Reshaping an antibody against ferrous iron transport protein A

The target is ferrous iron transport protein A from an Acholeplasmataceae bacterium. The site is largely a run of loop near the start of the chain, together with neighboring strands and turns, and it mixes charged, polar and hydrophobic side chains.

Target sequence: MRRIVLPKDKKVEDCFYIENDKVITLNNLKKNQIAKVLKIDIPSSTLRRRLLDMGLTKNTEVMVVNVAPFGSPITIKLRDYQLSVRKKDLENVIVEVIS

Starting antibody Fv: VH: QVQLVQSGAEVKKPGASVKVSCKASGYTSTKQSVSWVRQAPGQGLEWMGVIQRFGLKLYAQKLQGRVTMTTDTSTSTAYMELRSLRSDDTAVYYCARGDNKRSLVWGQGTTVTVSS VL: DIQMTQSPSSLSASVGDRVTITCRASEDVVKYLSWYQQKPGKAPKLLIYAAKNLATGVPSRFSGSGSGTDFTLTISSLQPEDFATYYCQQNLGRRTFGQGTKLEIK

Modelled complex:
Amino acid sequence: MRRIVLPKDKKVEDCFYIENDKVITLNNLKKNQIAKVLKIDIPSSTLRRRLLDMGLTKNTEVMVVNVAPFGSPITIKLRDYQLSVRKKDLENVIVEVIS
Amino acid sequence: QVQLVQSGAEVKKPGASVKVSCKASGYTSTKQSVSWVRQAPGQGLEWMGVIQRFGLKLYAQKLQGRVTMTTDTSTSTAYMELRSLRSDDTAVYYCARGDNKRSLVWGQGTTVTVSS
Amino acid sequence: DIQMTQSPSSLSASVGDRVTITCRASEDVVKYLSWYQQKPGKAPKLLIYAAKNLATGVPSRFSGSGSGTDFTLTISSLQPEDFATYYCQQNLGRRTFGQGTKLEIK
Repeated sequence: MRRIVLPKDKKVEDCFYIENDKVITLNNLKKNQIAKVLKIDIPSSTLRRRLLDMGLTKNTEVMVVNVAPFGSPITIKLRDYQLSVRKKDLENVIVEVIS
Repeated sequence: QVQLVQSGAEVKKPGASVKVSCKASGYTSTKQSVSWVRQAPGQGLEWMGVIQRFGLKLYAQKLQGRVTMTTDTSTSTAYMELRSLRSDDTAVYYCARGDNKRSLVWGQGTTVTVSS
Repeated sequence: DIQMTQSPSSLSASVGDRVTITCRASEDVVKYLSWYQQKPGKAPKLLIYAAKNLATGVPSRFSGSGSGTDFTLTISSLQPEDFATYYCQQNLGRRTFGQGTKLEIK
């Protein structure tokens, strides 16, 4: 299984912010940003299970590859596949921006 | 010198709302995160919520539905509004902002007293 | 919510003592754990972020360690200005403070 690889000459400034600003919700990840899934912070077991079944498991790297004209759905790349998901369904998926 | 200046003390009745302001000076960027923390008399710290630089708004679960946090970039001011006040909302309310220098700046605190 | 439990709730110590305060999370918080110091009537002060990194201006006698669920704050040689209340906070998403540890002069 291939991992998402950063472009060779692209450097993301690795700033540790005291308020942990690199940790965001996946619905706020911008096109071409890469993040690592940390946690699904959802009370509902049904939506949480659905997101886990999609492969949004701890430590999975995810990249936003497309955003539809009105902002949703978004296309994310993870593992070896792409998924089109509603932005709303990602609002409680906690990720760490890595690039 | 970076400073956060909060609005003055407030006395409120149960059921009312309070809106605390937190004005930043000395910052060159309005995109910094703003966190809100409160402390009831004689009690520990309680996290209320955060607005992060990427637009993330997260509130403590016990306050969900009663709290709204906003920013006004034109005035470098953050706001925290707490609605449907109860006596156990009596506390000192703090705002805090991280910076790019591995430090955290705090406001001076705003005392909110909720009594009948 | 992730529960944070500090131990001990209070302790008495003398200047020069080595002091250790622990913090346990109910869930894995990876490295996303901060330590705060608070003196009476004052806003909290950040000591440690991301489990073990000193914030700007914090004396080197303070150190943090741990990952996952178990974390420790250590003061290697207690100074008079270190008598305060100490809080841990996990910041993996929605933050949660521990209940605090009051450090008093013996």

Numbering is sequential along each chain. All structures and binding effects here come from computation, not measurement. Each round modifies the template, meaning the best design so far.

The first round makes light-chain G93Y in CDR-L3, where the glycine only grazes target V23 and I94. The variant's predicted association with the target is favored over the start, and it becomes the template. The tyrosine lies against target K39 and I94, and the antibody settles a little differently, bringing heavy-chain R102 to target D14. The ring probably covers nonpolar surface that glycine leaves open.

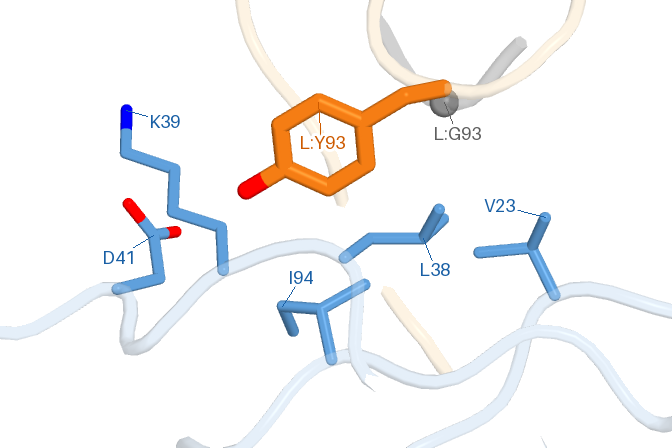
Light-chain G93Y near target V23, K39 and I94, with the old residue gray, the new one orange and target residues blue. These views use one predicted model apiece and draw its polar contacts as dashes; the text follows the consensus of the predictions, so the two can differ.

Next comes light-chain Y32E in CDR-L1. The tyrosine rests against target Y17 and N20 and hydrogen-bonds to target E96. Computationally, the variant binds far less favorably than the template, which stays. No reliable placement emerges, so the new contacts are unknown, but trading an aromatic ring for a negative charge near a glutamate is a plausible cause.

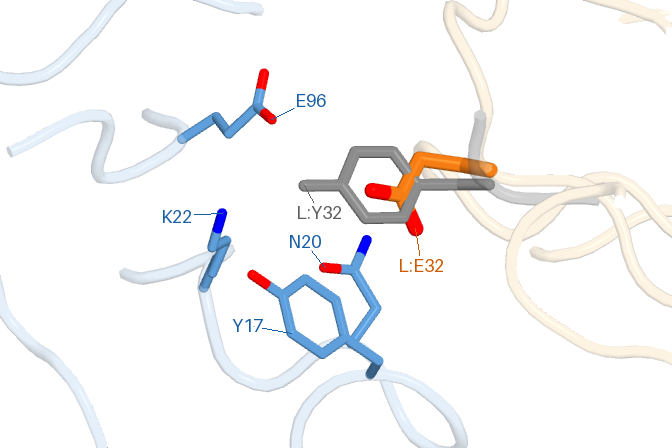
Light-chain Y32E laid onto the earlier pose, with target Y17, N20, K22 and E96.

Heavy-chain F54N replaces a CDR-H2 phenylalanine that just brushes target D21 and I24. The modelled interface binds about the same, and the template is kept. Asparagine skims the same residues, suggesting that this position is too peripheral for its chemistry to matter much.

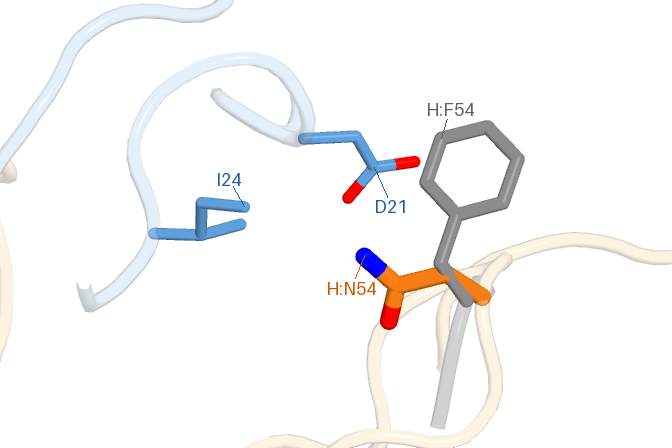
Heavy-chain F54N beside target D21 and I24.

Next door, heavy-chain R53L removes an arginine that touches target F16 and forms a salt bridge with target D21. The replacement is predicted to be roughly binding-neutral and is not adopted. Leucine makes no lasting contact, so the salt bridge seems dispensable, perhaps because water competes for both charges.

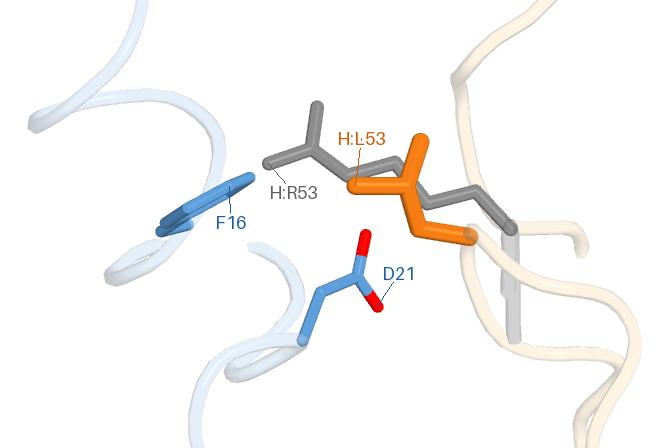
Heavy-chain R53L with target F16 and D21.

The following round combines heavy-chain L56N, K57I and G98N with light-chain L92N. In the heavy chain, L56 leans on target V23 and I24, K57 has no stable partner, and the G98 backbone hydrogen-bonds to target E19. The light-chain L92 backbone bonds to target N20. With these replacements, binding is likely to be better, and all four enter the template.

The antibody repositions. Heavy-chain N56 lies against target I24 and N28 and hydrogen-bonds to target K30, the backbone of heavy-chain I57 bonds to target N28, and heavy-chain N98 meets target F16. Light-chain N92 hydrogen-bonds to target N20, and framework residues reach target D41 and E91. The wider polar network may outweigh the loss of the bond from heavy-chain S33 to target D21, though no single replacement can be credited.

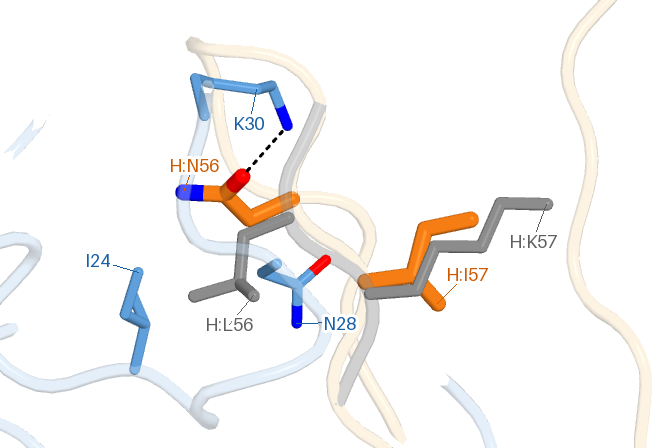
Heavy-chain L56N and K57I with target I24, N28 and K30.

Light-chain N91Q lengthens a CDR-L3 residue that nestles against target I18 and E19 and pairs backbone to backbone with target N20. The modelled complex seems more loosely bound, so the template stands. Glutamine still bonds to target N20 but leaves I18, and the hydrogen bonds to target K30 and K39 disappear elsewhere. The extra methylene may disturb a close fit.

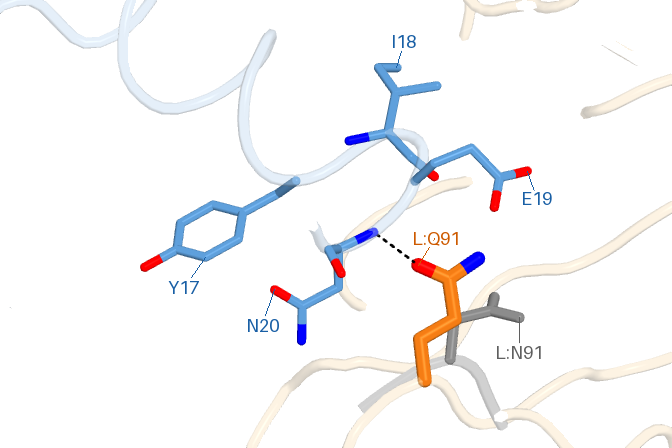
Light-chain N91Q against target Y17, I18, E19 and N20.

Heavy-chain S33Y, N56L and N100S then arrive with light-chain Y49F. Of the heavy-chain residues, S33 grazes target E19, N56 engages target I24, N28 and K30, and N100 has no regular contact. Light-chain Y49 touches target F16. Predicted association is strongly disfavored relative to the template, which is retained. Heavy-chain Y33 meets target E19, heavy-chain S100 stays free and light-chain F49 moves to target I18. Heavy-chain L56 keeps only target I24. Its inability to hydrogen-bond to K30 may contribute, but the effects cannot be separated.

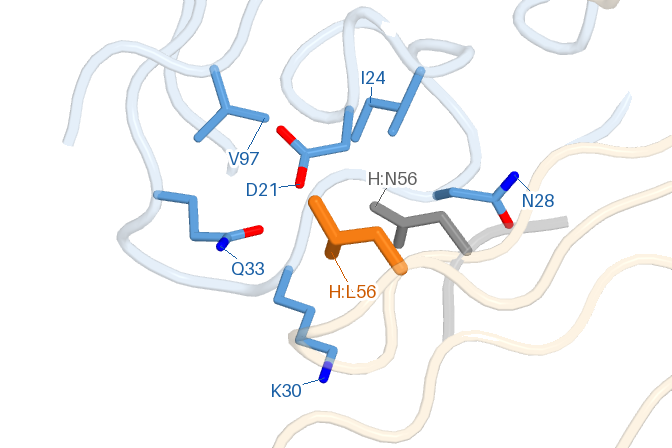
Heavy-chain N56L among target residues including I24, N28 and K30.

Another set joins heavy-chain N56H, L58Y and R102E to light-chain Y32G. Heavy-chain N56 again gives up its contacts with target I24, N28 and K30. Heavy-chain L58 lightly touches target V23, I24 and N28, heavy-chain R102 skims target E13 and F16, and light-chain Y32 rests on target E19 and N20. In the computation, this binder compares very unfavorably with the template and is dropped. It finds no dependable pose. Loss of the light-chain ring is one suspect, given Y32E, and a new negative charge near target E13 is another.

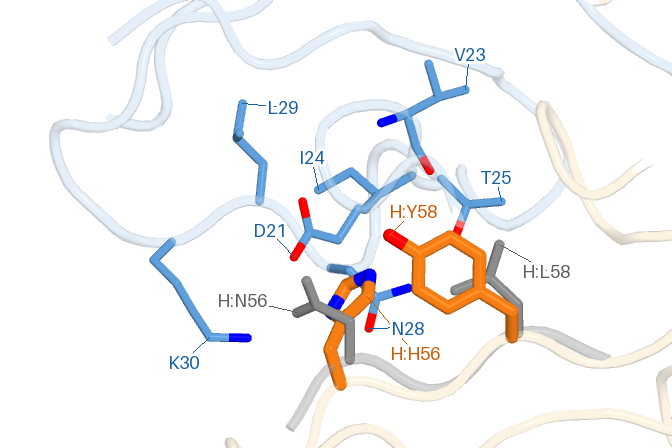
Heavy-chain N56H and L58Y laid onto the earlier pose, with target residues including V23, I24, N28 and K30.

Light-chain Y93V replaces the tyrosine that now covers target V23 and I94 and hydrogen-bonds to target K39. The interface is predicted to bind far worse, and tyrosine stays. Valine reaches only target I94, and the bond to target K30 lapses too. Taken with the original glycine, this suggests that the spot needs a long, broad side chain, ideally with a polar tip.

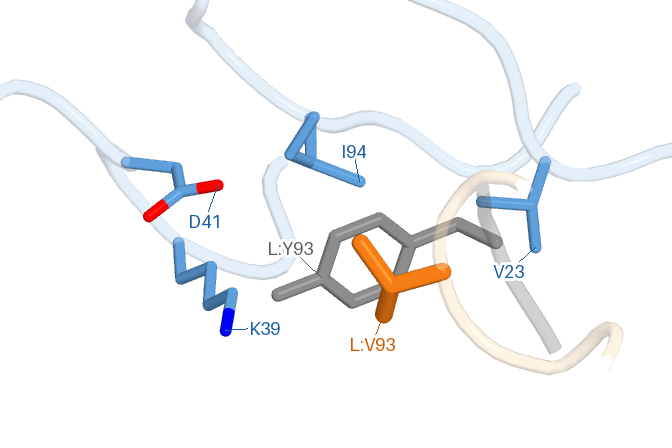
Light-chain Y93V with target V23, K39, D41 and I94.

Heavy-chain I57T alters a residue whose contact is a backbone hydrogen bond to target N28. It is a computed loss for binding, leaving the template unchanged. Threonine keeps that bond and adds another to N28, yet contacts with target K30, E19 and V23 are lost elsewhere. A local gain may come at the expense of the overall fit.

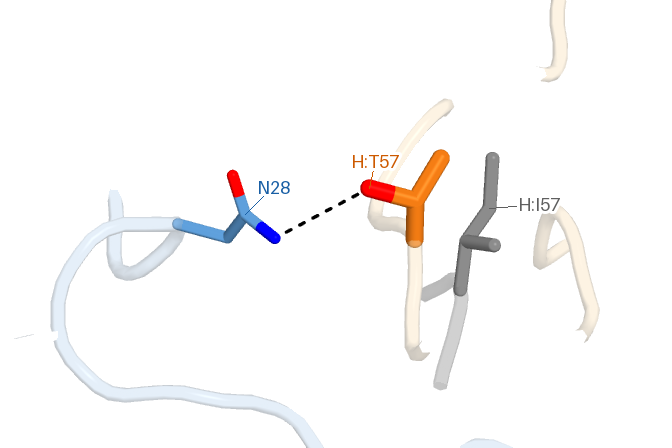
Heavy-chain I57T beside target N28.

In CDR-H3, heavy-chain R102H exchanges an arginine that makes only glancing contact with target E13 and F16. Binding is expected to be comparable, and arginine is retained. Histidine settles against target D14 without evident benefit, as might be expected at the rim of an interface.

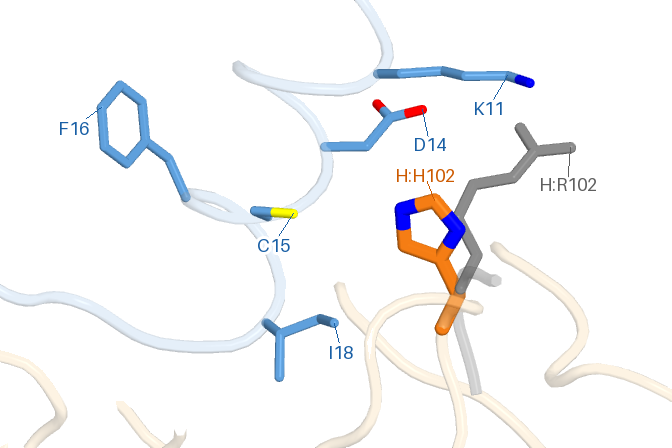
Heavy-chain R102H near target D14, F16 and I18.

Heavy-chain I57M returns to the isoleucine whose backbone bonds to target N28. The predicted complex seems less tightly bound, and the template holds. Methionine preserves the bond, but light-chain N91 and N92 lose their hydrogen bonds to target N20. Local contacts do not explain the preference for isoleucine over both threonine and methionine; its branched, nonpolar shape may help position CDR-H2.

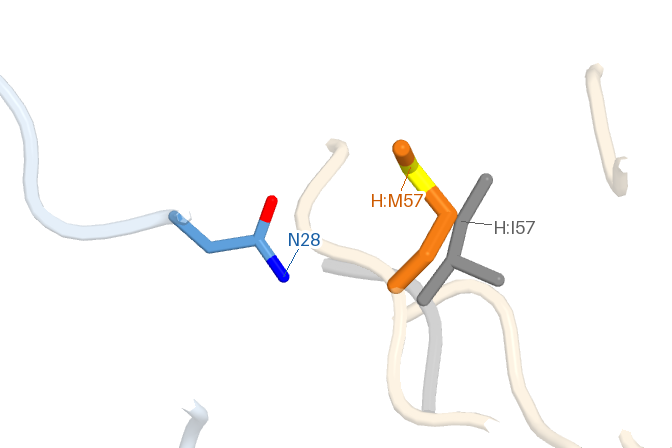
Heavy-chain I57M beside target N28.

Light-chain Y32W enlarges the ring lying against target E19 and N20. Modelled association is on par with the template, so tyrosine remains. Tryptophan spreads across target Y17 through N20, with no clear advantage. Set beside the glutamate result, this suggests that an aromatic face matters here and that tyrosine already supplies enough of one.

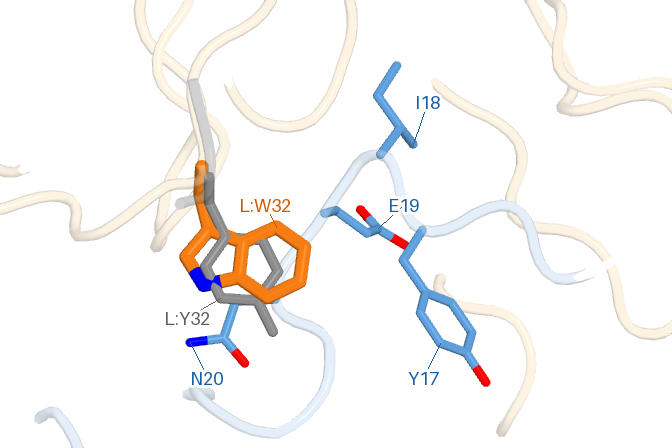
Light-chain Y32W along target Y17, I18, E19 and N20.

Light-chain R95Y replaces a CDR-L3 arginine that lies against target E19 and forms a salt bridge with it. Computationally, this variant binds far more favorably and becomes the template. Tyrosine both contacts and hydrogen-bonds to target E19, while light-chain R94 gains contact with target N92. A rigid ring with a hydroxyl may hold the glutamate at a lower cost in flexibility and desolvation than arginine does.

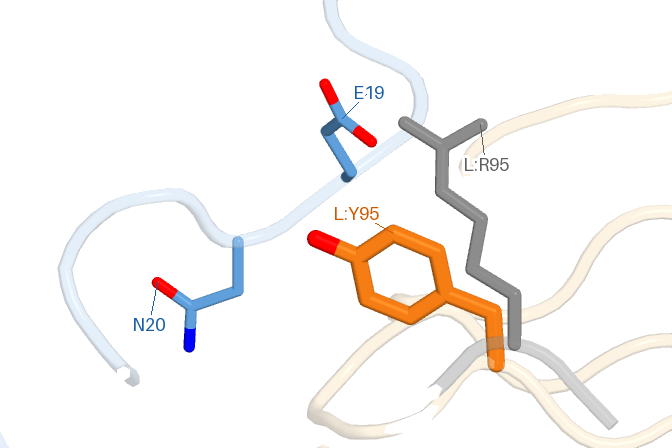
Light-chain R95Y with target E19 and N20.

A broader change to that loop makes light-chain N91Y, N92L, R94S and Y95R. Beforehand, light-chain N91 and N92 hold target I18 through N20, and light-chain Y95 bonds to target E19. Light-chain R94 forms a salt bridge with target D41 and hydrogen-bonds to target E91 and N92. For this variant, the computed interface binds much worse, and it is set aside.

The antibody moves on the target. Light-chain Y91 reaches target Y17 and light-chain L92 bonds to target N20 through its own backbone, but light-chain S94 has no lasting partner and light-chain R95 bonds only to the backbone of target E19. Undoing the previous round probably contributes, and losing the arginine's network may add to it.

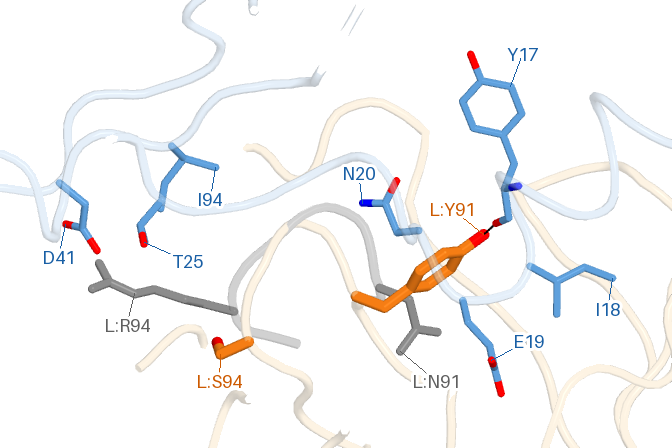
Light-chain N91Y and R94S with target residues including Y17, N20 and D41.

Heavy-chain S33G, R53D and L104Y are next combined with light-chain Y93D. Heavy-chain S33 hydrogen-bonds to target E19, heavy-chain R53 contacts target Y17 and pairs with target D21, and heavy-chain L104 brushes target I18. Light-chain Y93 spans target V23, K39 and I94. The set is a predicted loss for binding and is not kept. The antibody docks differently, with light-chain D93 at target N59, heavy-chain D53 near target E61 and D80, and heavy-chain G33 and Y104 unengaged. The new aspartates may suit the original, partly acidic site poorly, though neither is tested alone.

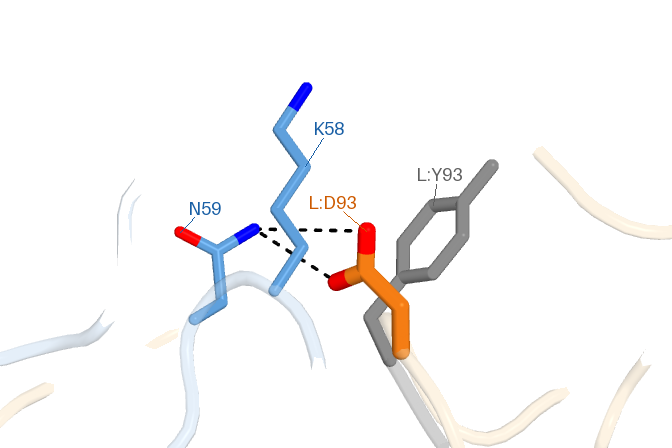
Light-chain Y93D with target K58 and N59.

Heavy-chain S103L then accompanies light-chain N92Y, Y93V and R94L. The serine grazes target F16, while the light-chain residues respectively engage target N20, the V23, K39 and I94 patch, and D41, E91 and N92. If these replacements are made, binding is likely to be poorer, so the template continues. In an adjusted pose, light-chain Y92 bonds to target E96, light-chain V93 meets target V23 and L38, and light-chain L94 covers target K39 and I94. Heavy-chain L103 hardly reaches target I18. The drop is milder than with Y93V alone on an earlier template, perhaps because light-chain L94 takes over some of the vacated surface.

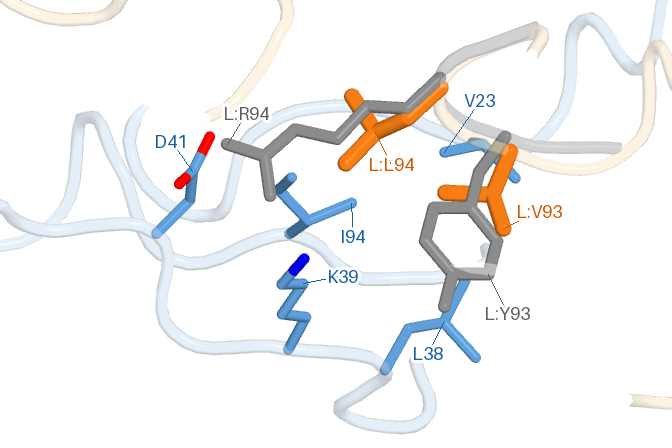
Light-chain R94L and Y93V with target V23, L38, K39, D41 and I94.

Light-chain Y95M replaces the tyrosine that contacts and hydrogen-bonds to target E19. The modelled complex seems far more loosely bound, and tyrosine is kept. Methionine still touches E19 but makes no hydrogen bond, and light-chain R94 loses its close fit with target N92. Since arginine also fares poorly, the ring and hydroxyl together appear to be what counts.

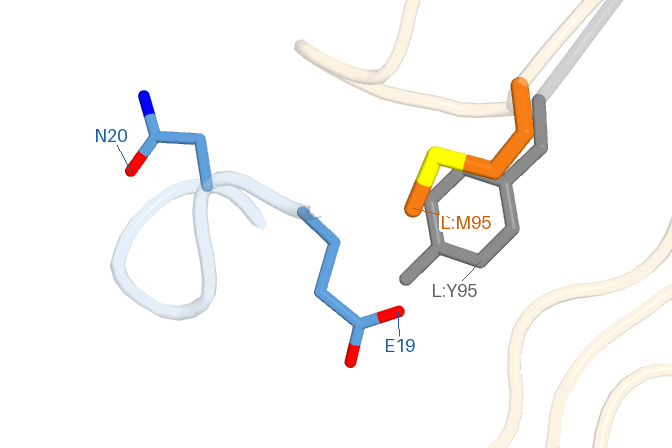
Light-chain Y95M with target E19 and N20.

The best design overall is the one reached with light-chain R95Y. It also carries light-chain L92N and G93Y and heavy-chain L56N, K57I and G98N. It is predicted to bind far better than the start, and its interface is modelled with confidence.

Final sequence: VH: QVQLVQSGAEVKKPGASVKVSCKASGYTSTKQSVSWVRQAPGQGLEWMGVIQRFGNILYAQKLQGRVTMTTDTSTSTAYMELRSLRSDDTAVYYCARNDNKRSLVWGQGTTVTVSS VL: DIQMTQSPSSLSASVGDRVTITCRASEDVVKYLSWYQQKPGKAPKLLIYAAKNLATGVPSRFSGSGSGTDFTLTISSLQPEDFATYYCQQNNYRYTFGQGTKLEIK

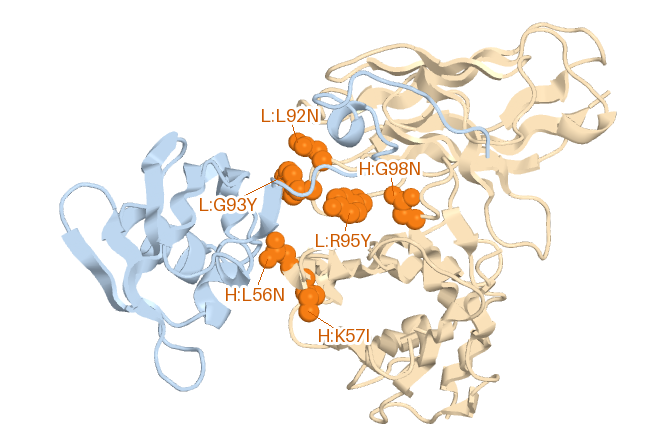
The final complex, with the target pale blue, the binder pale orange and side chains that differ from the start as orange spheres.

The predictions favor a binder that grips the target's I18 to N20 loop and the neighboring V23, K39 and I94 patch, chiefly through the light chain. They favor tyrosine at light-chain 95 for target E19, tyrosine at light-chain 93 for the patch, tyrosine or tryptophan at light-chain 32, and asparagine over glutamine at light-chain 91. Isoleucine is preferred at heavy-chain 57. Asparagine at heavy-chain 56 for target K30, asparagine at light-chain 92 for target N20 and arginine at light-chain 94 for target D41 also look useful, although each is tested only alongside other replacements.

Heavy-chain 53, 54 and 102 tolerate the single replacements tried there. The predictions argue against removing the three key light-chain rings, placing an acid at light-chain 32, or assuming that an extra hydrogen bond or salt bridge will help when the surrounding fit may suffer.